Biochemist: The target is the bacterial alkyl hydroperoxide reductase AhpD: MAGVKLYNKSGDEKAVRIQQGIEKKFGFVPEVFQAMGRNGEFLERVLGIAEVAGKGLDPKTKELIIIAVSAVNGCEYCLDAHRSAALAAGVTDEEITAALEVAASISLFNNFNKAISLKSDLKSK

The starting nanobody is: QVQLVESGGGLVQAGGSLRLSCAASGREFIFFLMAWFRQAPGKEREFVAAVYTRGRTYYADSVKGRFTISRDNAKNTVFLQMNSLKPEDTAVYYCAAQGTPPGYSPGLEYDYWGQGTQVTVSS

Predicted complex (target, then binder):
Amino acid sequence: MAGVKLYNKSGDEKAVRIQQGIEKKFGFVPEVFQAMGRNGEFLERVLGIAEVAGKGLDPKTKELIIIAVSAVNGCEYCLDAHRSAALAAGVTDEEITAALEVAASISLFNNFNKAISLKSDLKSK
Amino acid sequence: QVQLVESGGGLVQAGGSLRLSCAASGREFIFFLMAWFRQAPGKEREFVAAVYTRGRTYYADSVKGRFTISRDNAKNTVFLQMNSLKPEDTAVYYCAAQGTPPGYSPGLEYDYWGQGTQVTVSS
Repeated sequence: MAGVKLYNKSGDEKAVRIQQGIEKKFGFVPEVFQAMGRNGEFLERVLGIAEVAGKGLDPKTKELIIIAVSAVNGCEYCLDAHRSAALAAGVTDEEITAALEVAASISLFNNFNKAISLKSDLKSK
Repeated sequence: QVQLVESGGGLVQAGGSLRLSCAASGREFIFFLMAWFRQAPGKEREFVAAVYTRGRTYYADSVKGRFTISRDNAKNTVFLQMNSLKPEDTAVYYCAAQGTPPGYSPGLEYDYWGQGTQVTVSS
């Protein structure tokens, strides 16, 4: 259960119209979009960003990026959803694990290099 | 090559019960969301119930309290227990599954559909 007030077709007019469209096609309004239901301007733009984000990437690549970012940010809901989406796009379990290994590896270096105040050794082009 | 196969439909008297099943074949993976829809002759397809991987459920108002959706993630199977059936519940019941989460695709849609199973409730 979400930890904030949910607006299921009960927020502002624009949000209600968007949620009605979602319900007609999908059967119900997912809670993430109910939580955004107070502010239809925000909801509309979030859906617009999601629509265009990552154009040019193939579905497998996009899902592996989402899994890696979601793992580092610690979003369990996102991992549940995107493991499913990745597998549906043809990503294998082995590839998911490999993406998590990369995420863990670079996070180690990110934190270590930051902790030792590592300066760039490379010249600008 | 993912196929959803429904089973458990049939003829039942009003007040009776049926249990529908839907199993995924072709690949062994867990869908984030599985759902049941139904379509009666001459009507649009309508939502019945949905269940997320972790068990959160949603129901259409017309079936709340009478129908229960559940799933077995190990077998990638979804069930619909239909109790107190009415003639109005007569329809072809379709299993559906989502591979792409909400907010990730322009349309909130179900990516996979079964061929349907007939449920007929006689008075």

How does it sit?

Structural biologist: All structures and outcomes here are computed predictions, not laboratory measurements. Numbering is sequential along each chain, not by an antibody scheme.

The binder's CDR1 lies against the target helix spanning Tyr77 to Ala88. Binder Leu33, Phe47, Ala50, Tyr52 and Tyr58 surround target loop residue Phe28, while CDR3 reaches target Phe26 and the nearby helices. The best design so far serves as the template for each mutant.

Biochemist: What does the binder replacement Gly103→Trp do?

Structural biologist: This CDR3 glycine only grazes target Phe33 and Ala50. The replacement is predicted to strengthen binding and enters the template. Tryptophan rests against target Val32, Tyr77 and Ala81, probably filling hydrophobic space that glycine leaves empty.

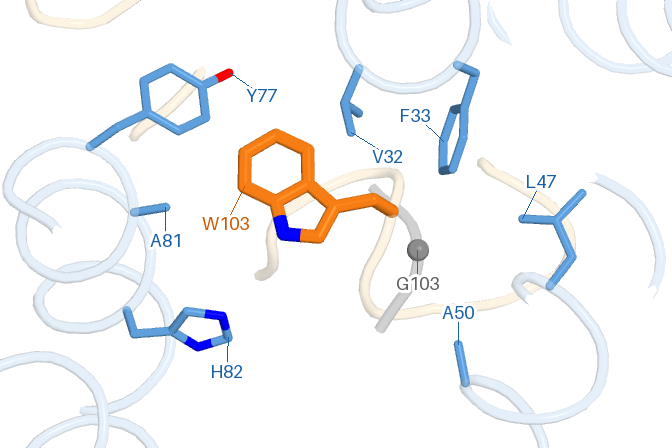
Gly103→Trp, old residue gray and new orange, with target residues including Val32, Tyr77 and Ala81 in blue. These views use one predicted model apiece and draw its polar contacts as dashes; the text counts only contacts that most of the models share.

Biochemist: And Phe32→Met with Trp103→Arg?

Structural biologist: Phe32, in CDR1, covers target Tyr77, Asp80 and Ala81, and its backbone hydrogen-bonds to Ser84. Trp103 sits as just described. Predicted binding is greatly reduced, so the template stands. No reliable pose emerges to explain why, though losing both aromatic rings is a plausible cause.

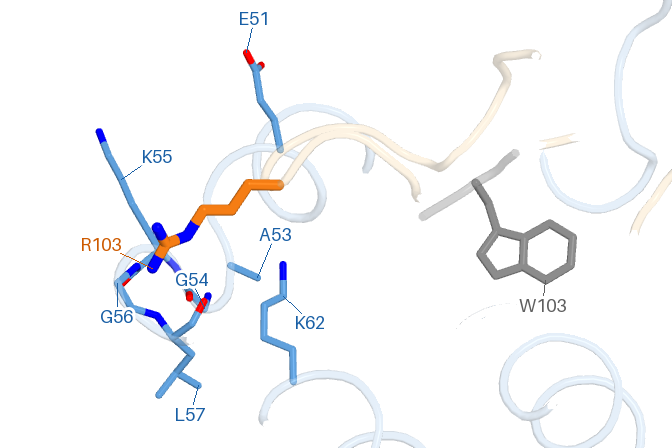
Trp103→Arg, with the mutant overlaid on the template's pose, near target Glu51, Leu57 and Lys62.

Biochemist: What about Tyr104→Ser and Leu108→Phe in CDR3?

Structural biologist: Tyr104 contacts target Lys62, Ile66 and His82 and hydrogen-bonds to Glu63. Leu108 meets target Ile22, Phe26 and Phe33. This mutant is predicted to bind better and becomes the template. Ser104's backbone hydrogen-bonds to target Lys62, while Phe108 keeps leucine's partners and adds target Leu47. The ring may fill that nonpolar pocket better, but neither replacement is tested alone.

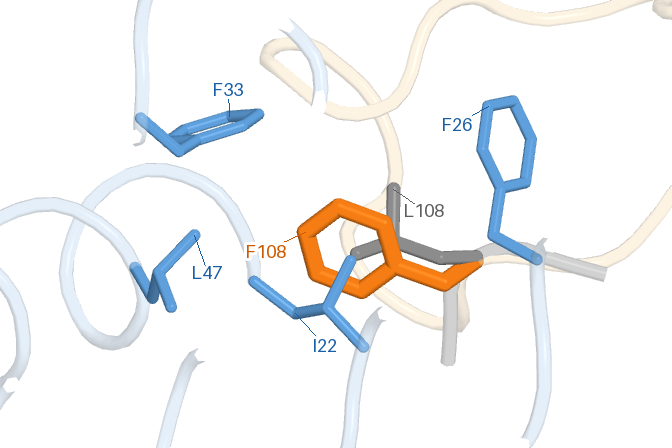
Leu108→Phe among target Ile22, Phe26, Phe33 and Leu47.

Biochemist: Phe31→Ala with Phe32→Val?

Structural biologist: Phe31 merely brushes target Ser84, whereas Phe32 lies along that helix. The pair is predicted to weaken binding greatly and is dropped. Ala31 has no stable contact, and Val32 retains only target Ala81. Valine is probably too short to cover the same surface.

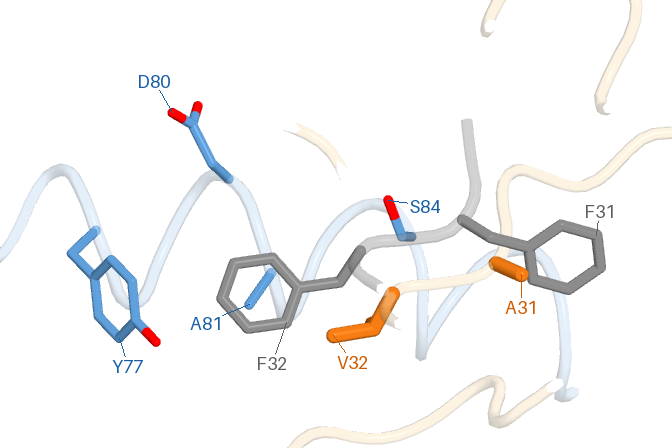
Phe31→Ala and Phe32→Val beside target Tyr77, Asp80, Ala81 and Ser84.

Biochemist: How do Gln98→Asn and Gly99→Tyr fare?

Structural biologist: In CDR3, Gln98 skims target Phe26, and Gly99 skims target Ala85. Predicted binding is essentially unchanged, and the template stays. Tyr99 reaches target Ala88, but binder Phe29 loses that contact and Phe32 loses target Tyr77 and Asp80, so gains and losses may cancel.

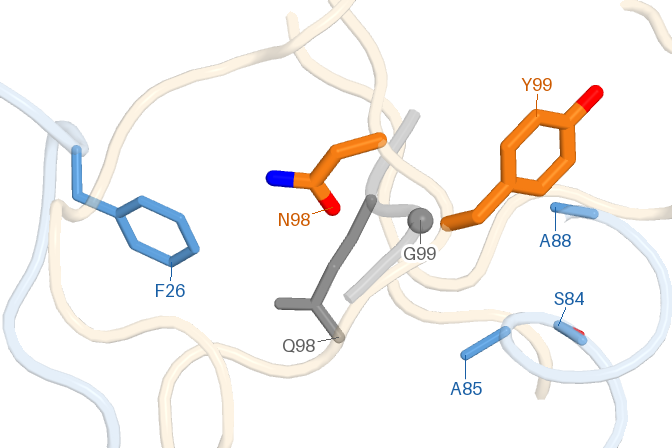
Gln98→Asn and Gly99→Tyr with target Phe26, Ser84, Ala85 and Ala88.

Biochemist: And Phe32→Lys, Tyr52→Asp and Tyr112→Asn together?

Structural biologist: Phe32 holds its helix site, CDR2's Tyr52 touches target Phe28, and CDR3's Tyr112 leans on target Ala88, hydrogen-bonding to its backbone. The mutant is predicted to bind much worse and is discarded. Lys32 forms a salt bridge with target Asp80 but loses Tyr77, while binder Asp52 and Asn112 disengage. The charge pair apparently cannot repay the lost aromatic packing.

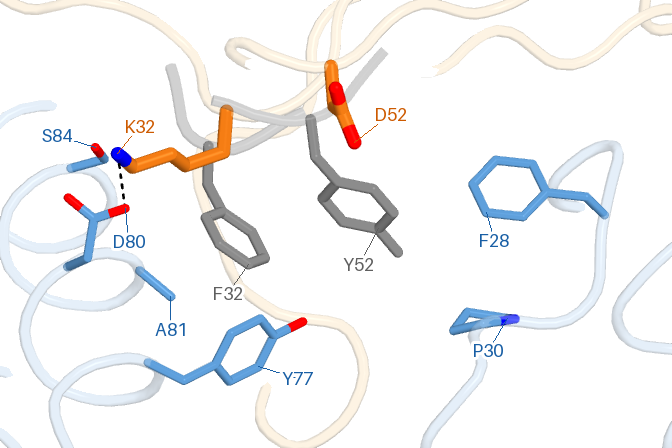
Phe32→Lys and Tyr52→Asp near target Phe28, Tyr77 and Asp80.

Biochemist: What about Ser105→Thr?

Structural biologist: This CDR3 serine has no lasting target contact. Predicted binding is reduced, so serine stays. Threonine only grazes target Lys62, which does not explain the loss.

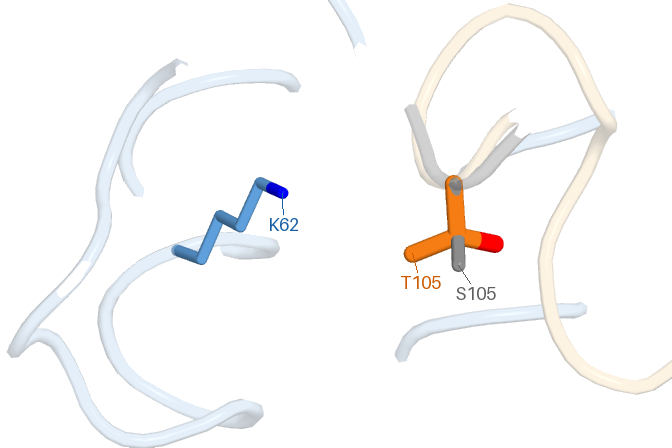
Ser105→Thr beside target Lys62.

Biochemist: Glu28→Thr with Arg54→Phe?

Structural biologist: CDR1's Glu28 has no persistent partner, and CDR2's Arg54 forms a salt bridge with target Asp80. Predicted binding is improved, and both replacements join the template. Thr28 brushes target Leu87, and Phe54 settles against target Tyr77. Aromatic packing may be worth more here than the salt bridge, although either replacement could contribute.

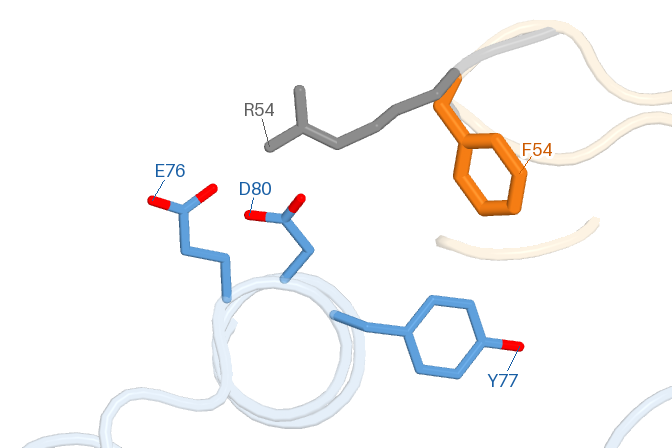
Arg54→Phe with target Glu76, Tyr77 and Asp80.

Biochemist: What happens with Gln98→Met and Tyr110→Phe?

Structural biologist: Gln98 skims target Phe26, while CDR3's Tyr110 presses against it and hydrogen-bonds to its backbone. The pair is predicted to weaken binding sharply and is not kept. Both new side chains contact target Phe26, but the hydrogen bond disappears with the hydroxyl, and binder Phe32 loses its hold on target Asp80 and Ser84. These losses may outweigh a new backbone hydrogen bond between binder Gly99 and target Ala85.

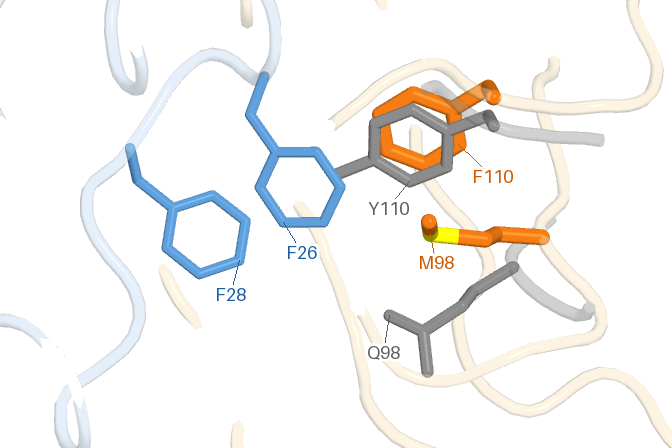
Gln98→Met and Tyr110→Phe near target Phe26 and Phe28.

Biochemist: And Gln98→Asn with Gly107→Phe?

Structural biologist: The old residues lightly touch target Phe26 and Lys25, respectively. This mutant is predicted to bind worse and is set aside. Asn98 remains marginal, Phe107 meets target Ala50 and Glu51, and binder Pro106 loses target Leu47. The bulky ring may shift CDR3.

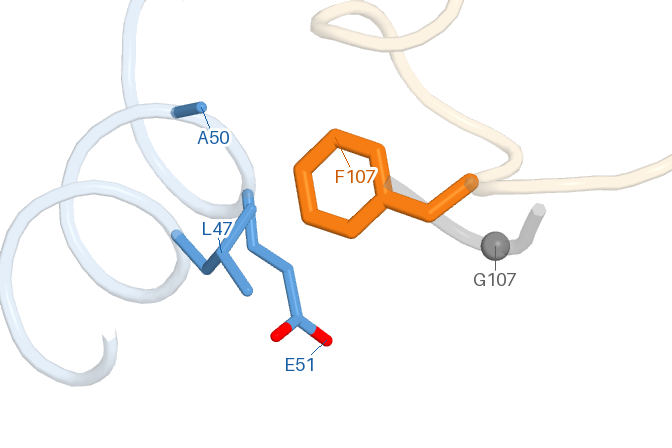
Gly107→Phe with target Leu47, Ala50 and Glu51.

Biochemist: How about Phe31→Pro, Arg56→Lys and Pro106→Gly?

Structural biologist: Phe31 brushes target Ser84, CDR2's Arg56 touches target Met1 and pairs with Glu31, and Pro106 rests on target Leu47, Ala50 and Glu51. The combination is predicted to strengthen binding and becomes the template. Pro31 stays peripheral, Lys56 keeps the salt bridge, and Gly106 only skims proline's partners. Elsewhere, framework Glu44 gains a salt bridge with target Lys24, while binder Tyr58 loses its hydrogen bond to target Glu31. Altered loop flexibility may reseat the binder, but no single replacement can be credited.

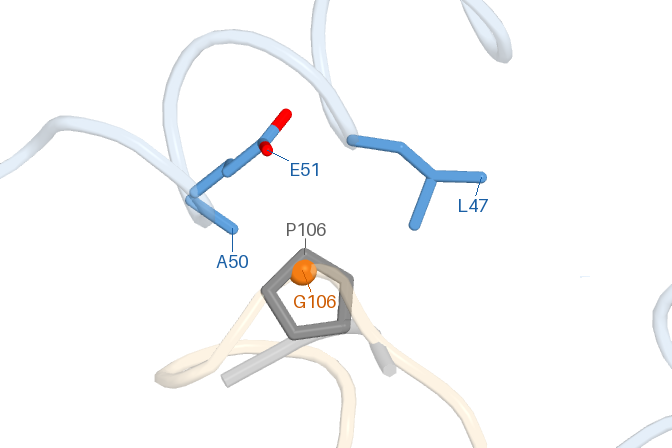
Pro106→Gly beside target Leu47, Ala50 and Glu51.

Biochemist: Ala50→Phe, in the binder's CDR2?

Structural biologist: That alanine sits against target Phe28. Predicted binding is greatly reduced, so alanine remains. Phe50 still touches target Phe28, but binder Phe29 loses target Ser84, Leu87 and Ala88. The extra bulk probably levers CDR1 off the helix.

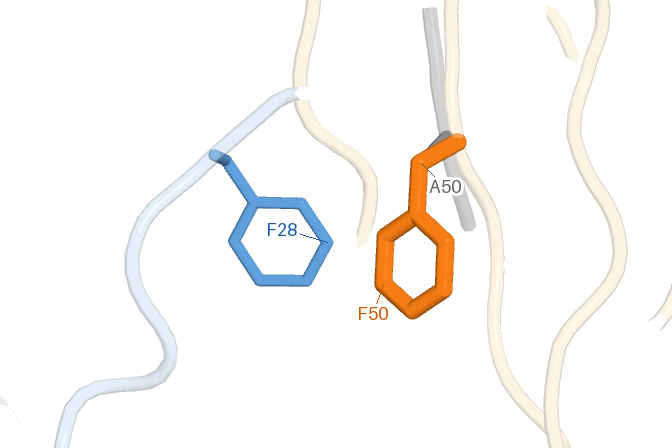
Ala50→Phe next to target Phe28.

Biochemist: What does Trp103→Arg do alone?

Structural biologist: Trp103 now nestles against target Tyr77, Ala81 and His82, hydrogen-bonding to the histidine. The mutant is predicted to bind far worse, so tryptophan stays. Arginine finds no stable contact, suggesting that a flexible, charged chain suits this largely nonpolar site poorly.

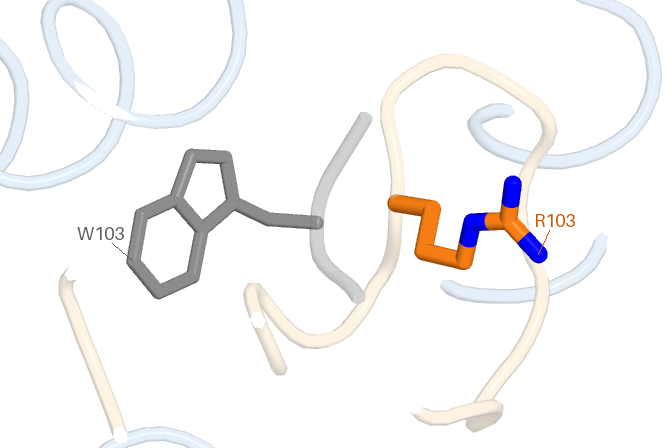
Trp103→Arg, with the template overlaid on the mutant's pose and no target residue close enough to draw.

Biochemist: And Arg27→Tyr, Pro102→Ile and Ser105→Tyr?

Structural biologist: CDR1's Arg27 has no regular partner, Pro102 lies against target Phe26 and Phe33, and Ser105 grazes target Ala50 and Glu51. Predicted binding is much reduced, and the template holds. Tyr27 remains unengaged, Ile102 keeps proline's partners, and Tyr105 meets target Lys62 and hydrogen-bonds to Glu63. However, the salt bridges to target Lys24 and Lys25 vanish, perhaps because a reshaped CDR3 shifts the binder.

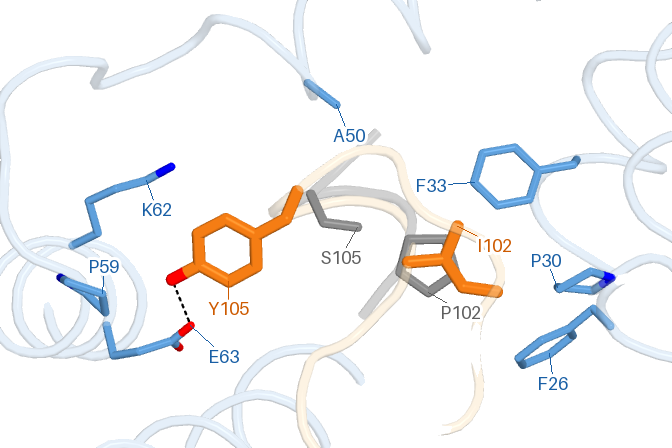
Pro102→Ile and Ser105→Tyr near target Phe26, Phe33, Lys62 and Glu63.

Biochemist: What about Phe54→Leu, Gly99→Phe and Trp103→Arg?

Structural biologist: Phe54 contacts target Tyr77, Gly99 skims target Ala85 and Ala88, and Trp103 occupies its site by target His82. Together the replacements are predicted to weaken binding greatly, and none is kept. Phe99 reaches target Ala88, but Leu54 and Arg103 make only glancing contacts. Given its effect alone, Trp103→Arg is probably enough to explain this.

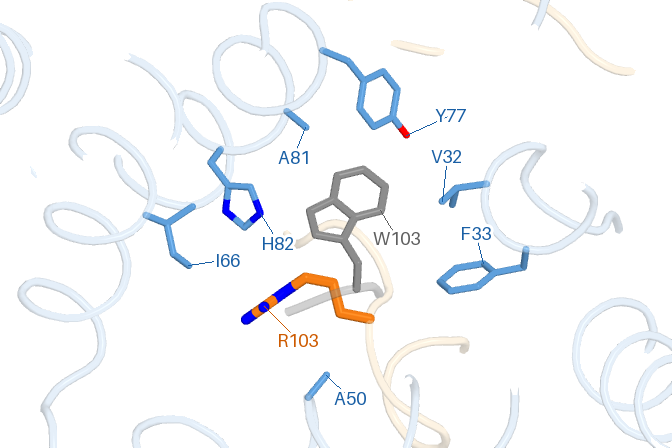
Trp103→Arg amid target residues including Phe33, Ile66, Tyr77 and His82.

Biochemist: Which design is best overall?

Structural biologist: The one carrying Glu28→Thr, Phe31→Pro, Arg54→Phe, Arg56→Lys, Gly103→Trp, Tyr104→Ser, Pro106→Gly and Leu108→Phe. It is predicted to bind far better than the start, with a confidently modelled interface: QVQLVESGGGLVQAGGSLRLSCAASGRTFIPFLMAWFRQAPGKEREFVAAVYTFGKTYYADSVKGRFTISRDNAKNTVFLQMNSLKPEDTAVYYCAAQGTPPWSSGGFEYDYWGQGTQVTVSS

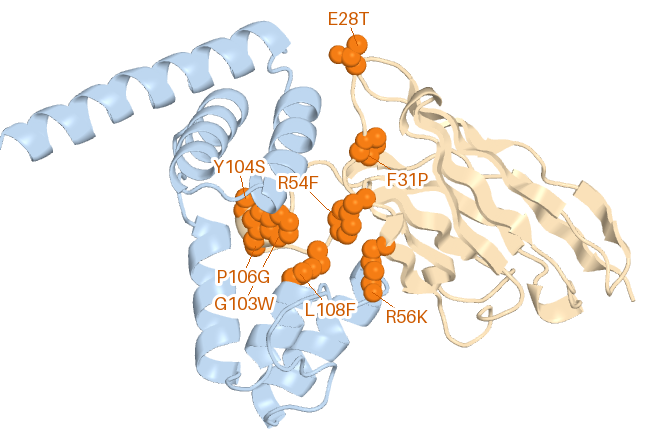
The final complex, target pale blue and binder pale orange, with side chains that differ from the start as orange spheres.

Biochemist: So what does this target want from a binder?

Structural biologist: The predictions favor aromatic packing on the target's Tyr77 to Ala88 helix and around its Phe26 and Phe28. Binder Trp103 has the clearest support. Combined replacements also point to phenylalanine at binder positions 32, 54 and 108 and tyrosine at 52, 110 and 112. Binder Glu44, Glu109 and Lys56 complement the charges of target Lys24, Lys25 and Glu31.

The predictions also favor keeping binder Ala50 small, Ser105 unchanged and probably Gly107 as well. They argue against arginine at 103, against giving up the ring at 32, and against bulk that gains a local contact while loosening the rest of the interface.